# Antibody substitutions against a rhodanese domain-containing protein

The target is a rhodanese domain-containing protein from an unclassified Microbacterium.

Target sequence: MSDTATVPVVSIEDVEGFIADGSRTIVDVNSAERYAEGHVPGALHVDKTNLEAELPADRSAGLVFYCGGPTCQAAPNAARVAASIGYENVAVLSAGISGWTESGKPVETA

Starting antibody Fv, with heavy and light chains each numbered sequentially: VH: EVQLQQSGAELVRPGASVKLSCTASGFDFAKSQLHWVKQRPEQGLEWIGRINPKEQYVRYAPKFQDKATITADTSSNTAYLQLSSLTSEDTAVYYCTRRYYDESEYTSYWGQGTTLTVSS VL: DIQMTQTTSSLSASLGDRVTISCRASQDIEGELNWYQQKPDGTVKLLIYYTIGLASGVPSRFSGSGSGTDYSLTISNLEQEDIATYFCQQSDSMKTTFGGGTKVEIK

Predicted starting complex, target first:
Amino acid sequence: MSDTATVPVVSIEDVEGFIADGSRTIVDVNSAERYAEGHVPGALHVDKTNLEAELPADRSAGLVFYCGGPTCQAAPNAARVAASIGYENVAVLSAGISGWTESGKPVETA
Amino acid sequence: EVQLQQSGAELVRPGASVKLSCTASGFDFAKSQLHWVKQRPEQGLEWIGRINPKEQYVRYAPKFQDKATITADTSSNTAYLQLSSLTSEDTAVYYCTRRYYDESEYTSYWGQGTTLTVSS
Amino acid sequence: DIQMTQTTSSLSASLGDRVTISCRASQDIEGELNWYQQKPDGTVKLLIYYTIGLASGVPSRFSGSGSGTDYSLTISNLEQEDIATYFCQQSDSMKTTFGGGTKVEIK
């Protein structure tokens, strides 16, 4: 059986809640340049080719990955890799940074 | 029902300035992102820039950096496009538009367009 | 600055034909490509988002494909209402660029 199982998807509203209560780490796997131009508040920038070294060491941390937008595969792939190396609670914001900004949500820069 | 209602046609002289408007209804204007797009007669679409009304954060295409000023007034749910130092190259239809994504659906809303004619 | 090129400015096809419209980016855009339809009356709507996503209310005869720098829009069974100009658009959260458009006509 293929292990391409779907990663749980969360909404923009879910992520707003996670930011407010600090319950999940939001992980941006876009390029460093895209991250600097605007990212979800408090999001951690992680190079998608270097996940093990750059993700939080605590494997019980809840992680929400995002990339550019709804069909971008970098975030679901990063979530699957994180799960394979022991992260217990991974999800994807499928809207990406594009959906976040098109919904008028605030971003951080630099 | 989402609507973007644009101001009426304008006829202006070269060298002048003009301010076009786009009034929104049916969604939370403050928590959105509005775009302006130019279309010259029988030509393609050109992105001018965008604004987040609540944050007043604006981004412009490089071509329009010194031509356009985008603002928004959340009390009237209205976005504005001001064009300066008008020339015949500015004769076009100008659209305001919004893309929206929720968990399962992506769509766009476009205003009806405002025709600007720059003529001596 | 990213340039989007639609080398075919117009094409003619018969009702029922499969029509493919091409779009090329000046650099890898990683699938951040949308397609828009503009009807003769000027009405514009989103057809395809992020290469393959079908926008709300768009008939399934429309589909998108591509990767890297090369992208396509396909109409599997051309209908009268599909007479329009089709624009590709590279779009990220901060900036965007449109292609020049491809006008589709019935022969």

All structures and changes in binding described here are computed predictions, not measurements.

## 1. Heavy N52I

What happens when a polar side chain in CDR-H2 becomes hydrophobic? Heavy N52 only grazes target T101 and K105.

The variant ranks worse than the starting design, which remains the incumbent. The model cannot place it on the target with confidence, so there are no reliable contacts to explain why.

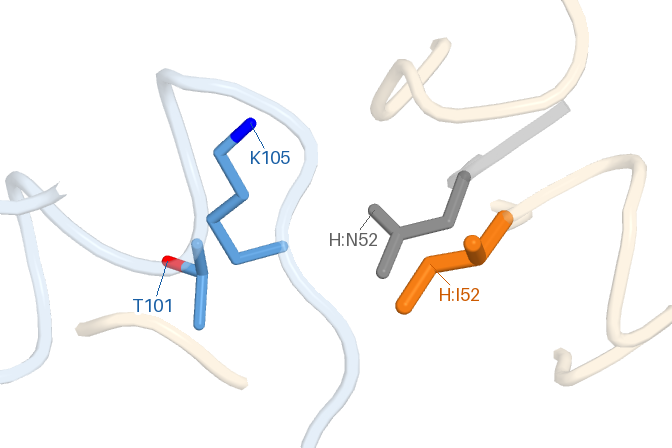
Heavy N52I near target T101 and K105, with the old side chain in gray, the new one in orange and target residues in blue. Here and below, any dashes link polar atoms that lie close in one sampled model; a bond that most other predictions lack is treated as absent in the text.

## 2. Heavy K31E

How does a charge reversal in CDR-H1 fare? Heavy K31 lies in light contact with target S103, G104 and K105.

The substitution is predicted to be advantageous, and the variant becomes the incumbent. E31 forms a salt bridge with target K105. Replacing two neighboring positive charges with an attracting pair is the likely benefit.

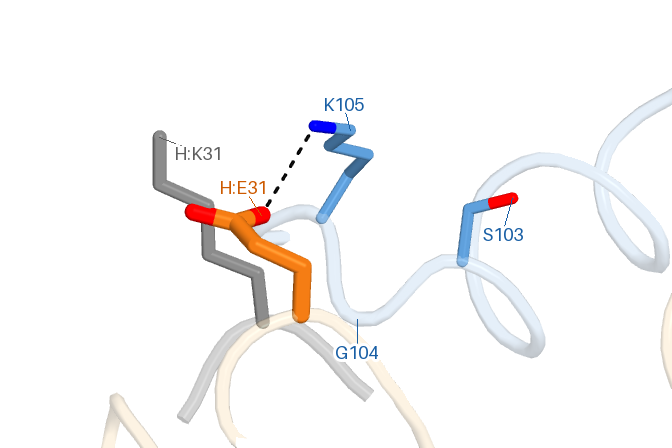
Heavy K31E beside target S103, G104 and K105.

## 3. Light S93N

What does a somewhat longer polar side chain do in CDR-L3? Light S93 rests against target I97 and T101.

The variant ranks level with the incumbent and is not kept. N93 hydrogen bonds to the backbone of target G38, while light Y50 loses its hydrogen bonds to target G68 and S98. The gains and losses may cancel.

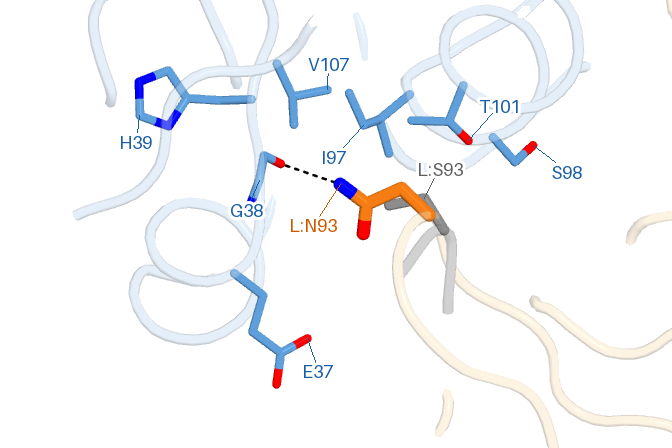
Light S93N among target E37, G38, H39, I97, S98, T101 and V107.

## 4. Light D92Y

What follows from trading an acid for an aromatic ring in CDR-L3? Light D92 forms a salt bridge with target R34 but also sits near the like charge of target E37.

By the model, this variant is more likely to bind, and it takes over as incumbent. Y92 lies against target R34, hydrogen bonds to it through the backbone, and also hydrogen bonds to target S31. Neighboring light S93 now bonds to target E37. Added packing and relief from repulsion probably outweigh the lost salt bridge.

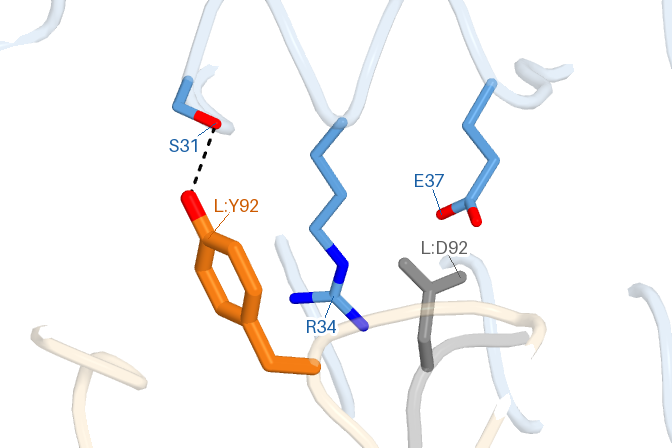
Light D92Y with target S31, R34 and E37.

## 5. Heavy K54R

Does the choice of basic residue matter here in CDR-H2? Heavy K54 has no lasting contact with the target.

The substitution is predicted to be tolerated, with no gain, so the incumbent stands. R54 does not engage the target either, which fits a conservative change outside the interface.

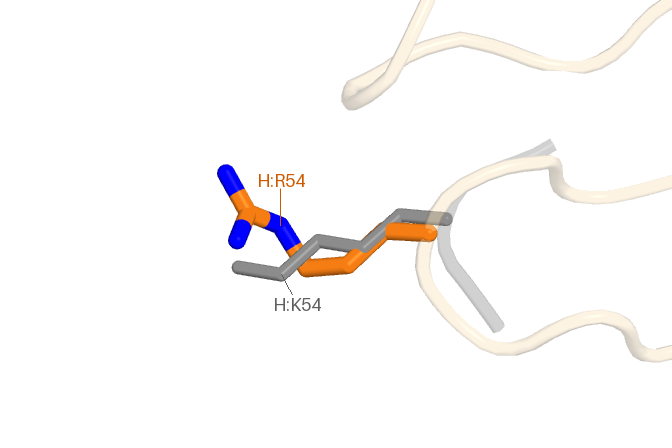
Heavy K54R, with no target residue near enough to draw.

## 6. Light S93K

How does a positive charge fare beside a target acid? In the incumbent, light S93 hydrogen bonds to target E37.

Lysine is predicted to destabilize the complex and is dropped. K93 only brushes E37, forming no salt bridge, and light M94 loses contact with target G38. Since asparagine was tolerated earlier, this position seems to suit short polar side chains better than a long charged one.

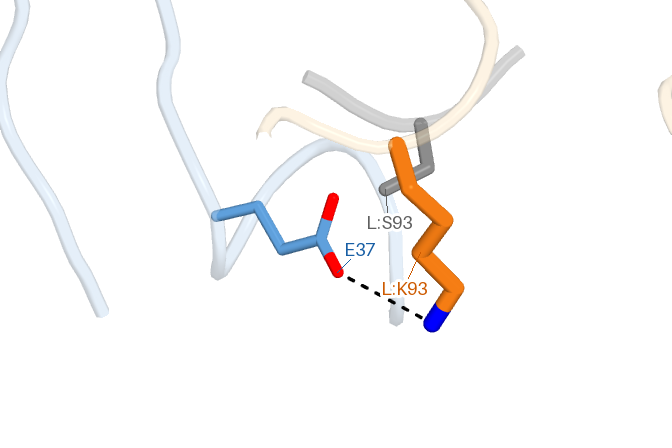
Light S93K next to target E37.

## 7. Heavy Y57I

What happens when a CDR-H2 ring gives way to a branched aliphatic side chain? Heavy Y57 makes only glancing contact with target V107.

The ranking hardly moves, and the incumbent is retained. I57 has no persistent target contact, suggesting that the ring contributes little.

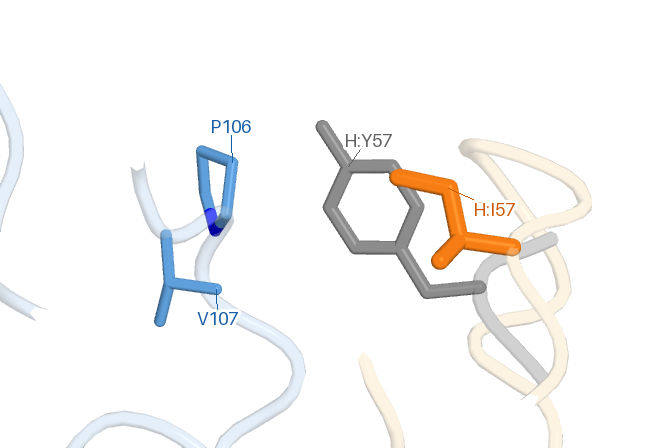
Heavy Y57I near target P106 and V107.

## 8. Heavy S32N

What is the effect of enlarging a small CDR-H1 residue? Heavy S32 skims target E102, S103 and G104.

The model finds this variant less likely to bind, so serine stays. N32 keeps no regular contact with the target. The larger side chain may fit the loop poorly, but such faint contacts do not settle the cause.

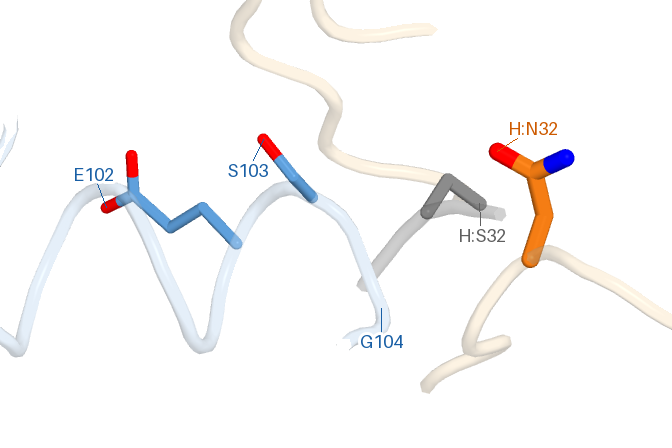
Heavy S32N beside target E102, S103 and G104.

## 9. Light S91R

How does a long basic side chain fare at this CDR-L3 position? Light S91 makes a backbone hydrogen bond with target R34.

The substitution is predicted to be damaging and is not carried forward. R91 reaches target E102 and forms a salt bridge, but the bond to R34 disappears. The new charge pair apparently does not repay the cost of accommodating a large residue.

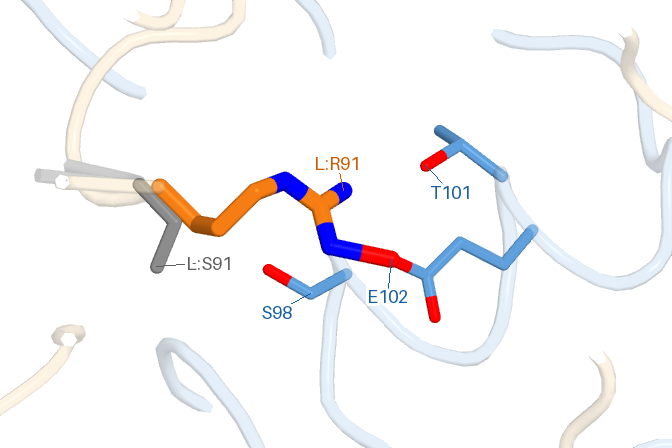
Light S91R with target S98, T101 and E102.

## 10. Heavy Q33K

What does adding a charge to CDR-H1 do near target E102? Heavy Q33 sits against target T101 and E102 and shares a backbone-to-backbone hydrogen bond with E102.

The variant ranks far worse, leaving the incumbent in place. No dependable binding pose emerges, so the cause is uncertain. Glutamine may provide a close fit that lysine cannot reproduce, despite the nearby acid.

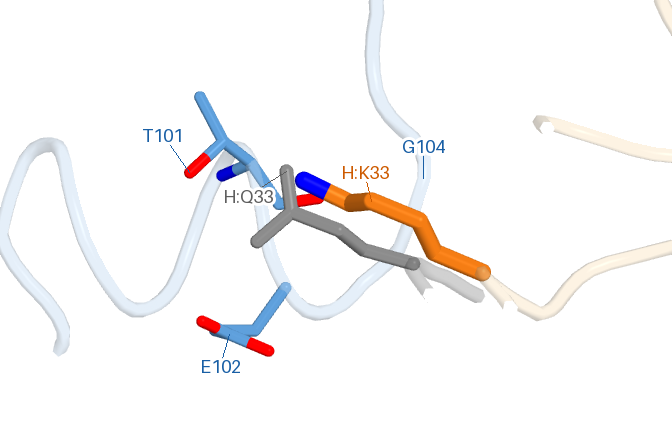
Heavy Q33K near target T101, E102 and G104.

## 11. Light S91Y

How does an uncharged ring compare with serine here? Light S91, in CDR-L3, supplies the backbone hydrogen bond to target R34.

Tyrosine is predicted to destabilize the complex, and serine is kept. Y91 leans on target S98 but loses the R34 bond, just as arginine did. Two chemically different large residues share this loss, which suggests that size is the problem.

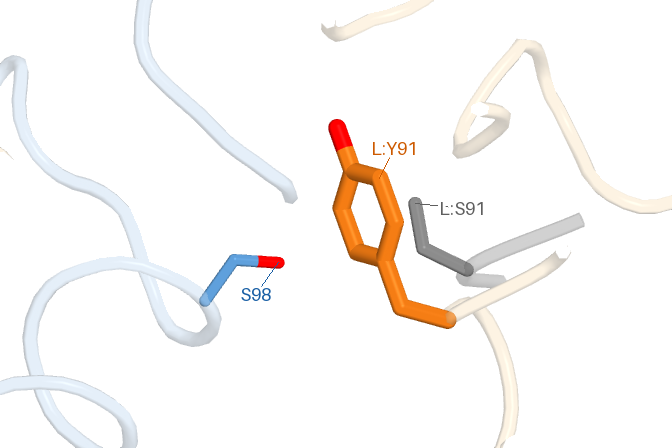
Light S91Y beside target S98.

## 12. Heavy R98I

What happens when the base of CDR-H3 exchanges a charge for a hydrophobic residue? Heavy R98 has only marginal contact with target E102.

This variant ranks worse and is set aside. I98 makes no sustained target contact, and hydrogen bonds to target T101, E102 and G104 rearrange. Arginine may support the loop's shape or attract E102 from a distance, though the contacts establish neither.

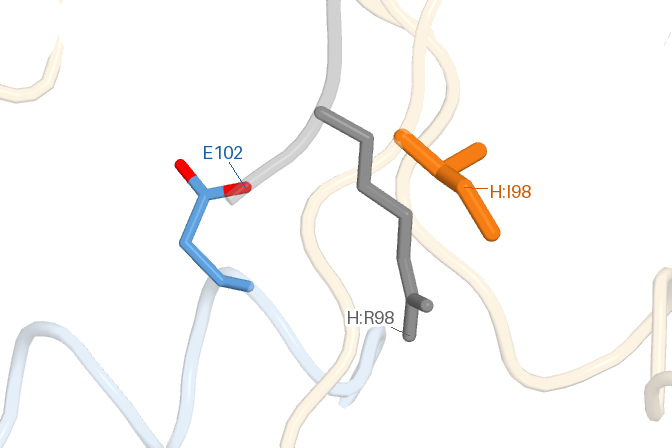
Heavy R98I near target E102.

## 13. Light I52L

Does side-chain branching matter in CDR-L2? Light I52 nestles against target T71, in a loop.

Leucine is predicted to be tolerated but brings no advantage, so isoleucine remains. L52 does not maintain the T71 contact, which therefore seems to be of little importance at this position.

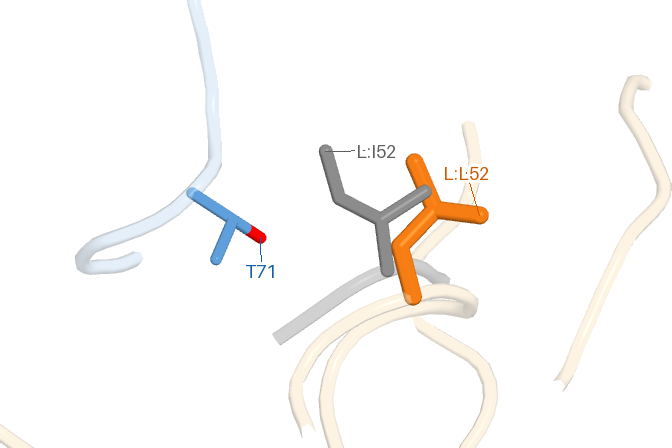
Light I52L next to target T71.

## 14. Heavy Y101N

What follows when a CDR-H3 ring becomes a small amide? Heavy Y101 lies against target P70 and A95.

The variant is less likely to bind, by the model, and the incumbent holds. N101 only grazes target P70, G99 and E102, and light Y49 also loses contact with P70. The ring probably covers these nonpolar residues in a way that asparagine cannot.

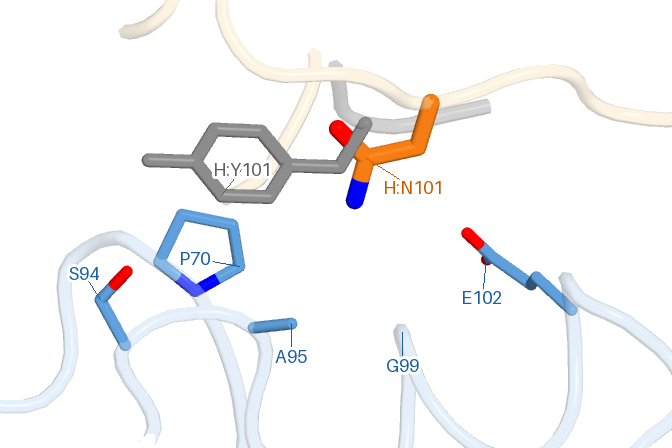
Heavy Y101N among target P70, S94, A95, G99 and E102.

## 15. Light G53F

What does a large ring do where CDR-L2 has no side chain? Light G53 just reaches target T71.

The substitution is predicted to stabilize the complex, making this variant the incumbent. F53 settles against T71, plausibly covering surface that glycine left open.

Contacts shift elsewhere too. Heavy Y100 meets target S103 and heavy Y101 meets target G99, while heavy Q33 trades its packing for a hydrogen bond to the backbone of target T101. Heavy E31 loses its salt bridge with target K105. The benefit may thus reflect more than the ring's own contact.

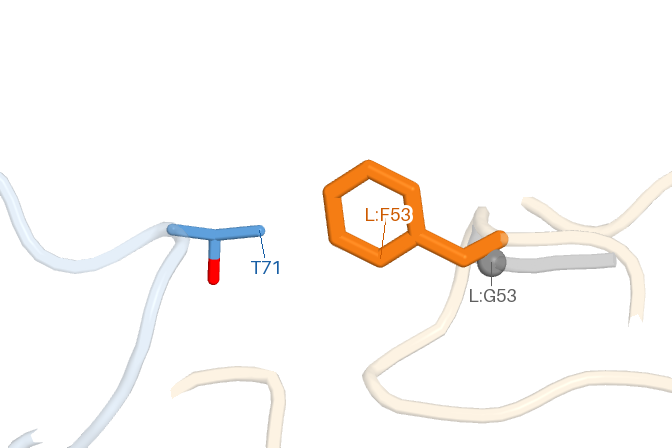
Light G53F at target T71, with the old binder laid onto the new pose.

## 16. Light K95R

Does arginine behave differently from lysine in CDR-L3? Light K95 sits at the fringe of target E37.

The model finds the variant about as likely to bind as the incumbent, which stays. R95 is just as loosely associated with E37, consistent with a swap that preserves charge and adds no firm contact of its own.

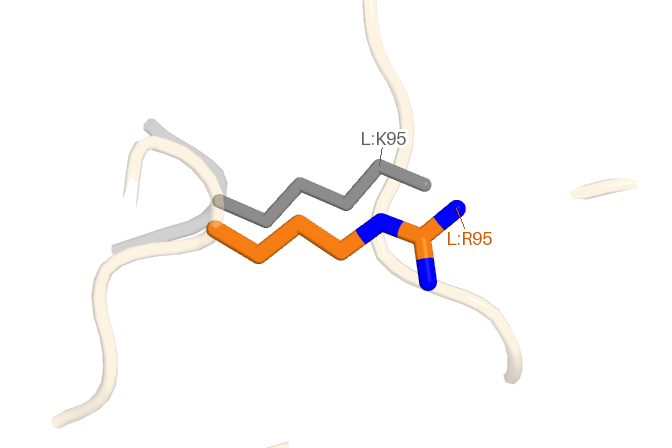
Light K95R, with no target residue close enough to show.

## 17. Heavy R99Q

What happens when a CDR-H3 charge is neutralized? Heavy R99 forms a salt bridge with target E102.

The substitution is predicted to be tolerated, though without a gain it is not adopted. Q99 retains only faint contact with E102. Meanwhile, heavy E55 meets target P106 and light E32 hydrogen bonds to target S98. Either these compensate or the salt bridge contributes little.

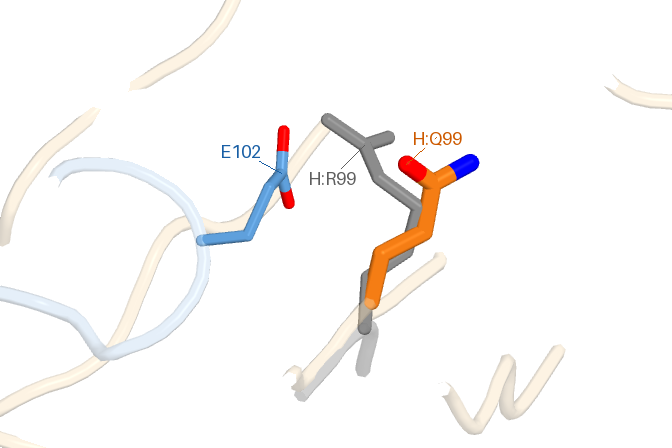
Heavy R99Q beside target E102.

## 18. Light Y50S

How does a small hydroxyl side chain compare with an aromatic one in CDR-L2? Light Y50 rests against target P70 and S98, and hydrogen bonds to S98 and the backbone of target G99.

The substitution is predicted to be severely damaging, and tyrosine is retained. S50 merely brushes target P70 and T71, and heavy Y100 and Y101 lose contacts with target S103 and E102. Serine is probably too short to bridge the target's P70 loop and the helix bearing S98.

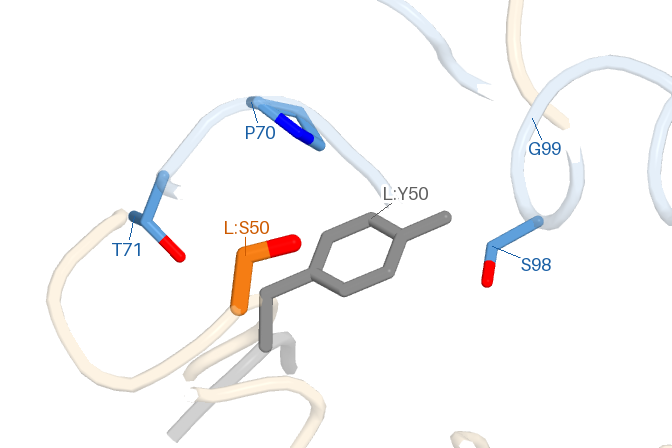
Light Y50S with target P70, T71, S98 and G99.

## The final design

The best design combines heavy K31E, light D92Y and light G53F. It ranks far better than the start, and its interface is predicted with confidence.

Final sequence: VH: EVQLQQSGAELVRPGASVKLSCTASGFDFAESQLHWVKQRPEQGLEWIGRINPKEQYVRYAPKFQDKATITADTSSNTAYLQLSSLTSEDTAVYYCTRRYYDESEYTSYWGQGTTLTVSS VL: DIQMTQTTSSLSASLGDRVTISCRASQDIEGELNWYQQKPDGTVKLLIYYTIFLASGVPSRFSGSGSGTDYSLTISNLEQEDIATYFCQQSYSMKTTFGGGTKVEIK

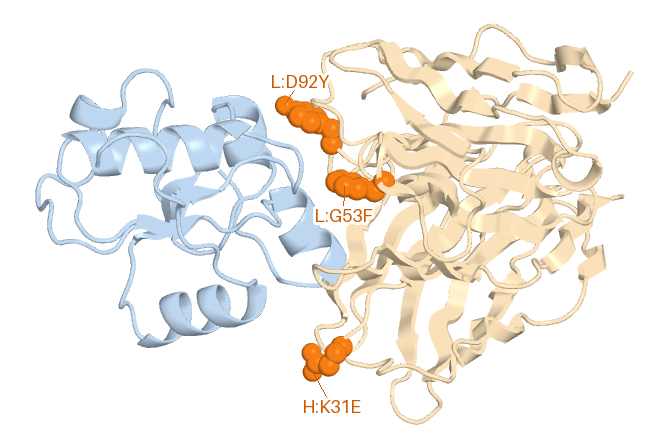
The final complex, with the target in pale blue, the binder in pale orange and side chains that differ from the start as orange spheres.

## What this target wants

The predictions favor aromatic coverage of the target's P70–T71 loop and the surface running from A95 to S103. Light Y50 bridges these regions with its ring and hydroxyl, heavy Y101 covers target A95, G99 and E102, and light F53 covers target T71. Shrinking either tyrosine is predicted to weaken binding, especially light Y50.

Near target R34 and E37, the model prefers tyrosine to aspartate at light 92, serine at light 91 and a short polar residue at light 93. Beside target T101 and E102, it favors glutamine over lysine at heavy 33. It also favors keeping heavy S32, N52 and R98, although their direct contacts are faint. Glutamate is preferred to lysine at heavy 31, even though its salt bridge does not persist in the final complex.

The predictions argue against bulk at light 91 and against adding positive charge simply because a target acid is close. Heavy Q33K, light S91R and light S93K all rank worse, while the salt bridge from heavy R99 can be lost at no clear predicted cost. Around target E37 and E102, fit appears to matter more than charge pairing.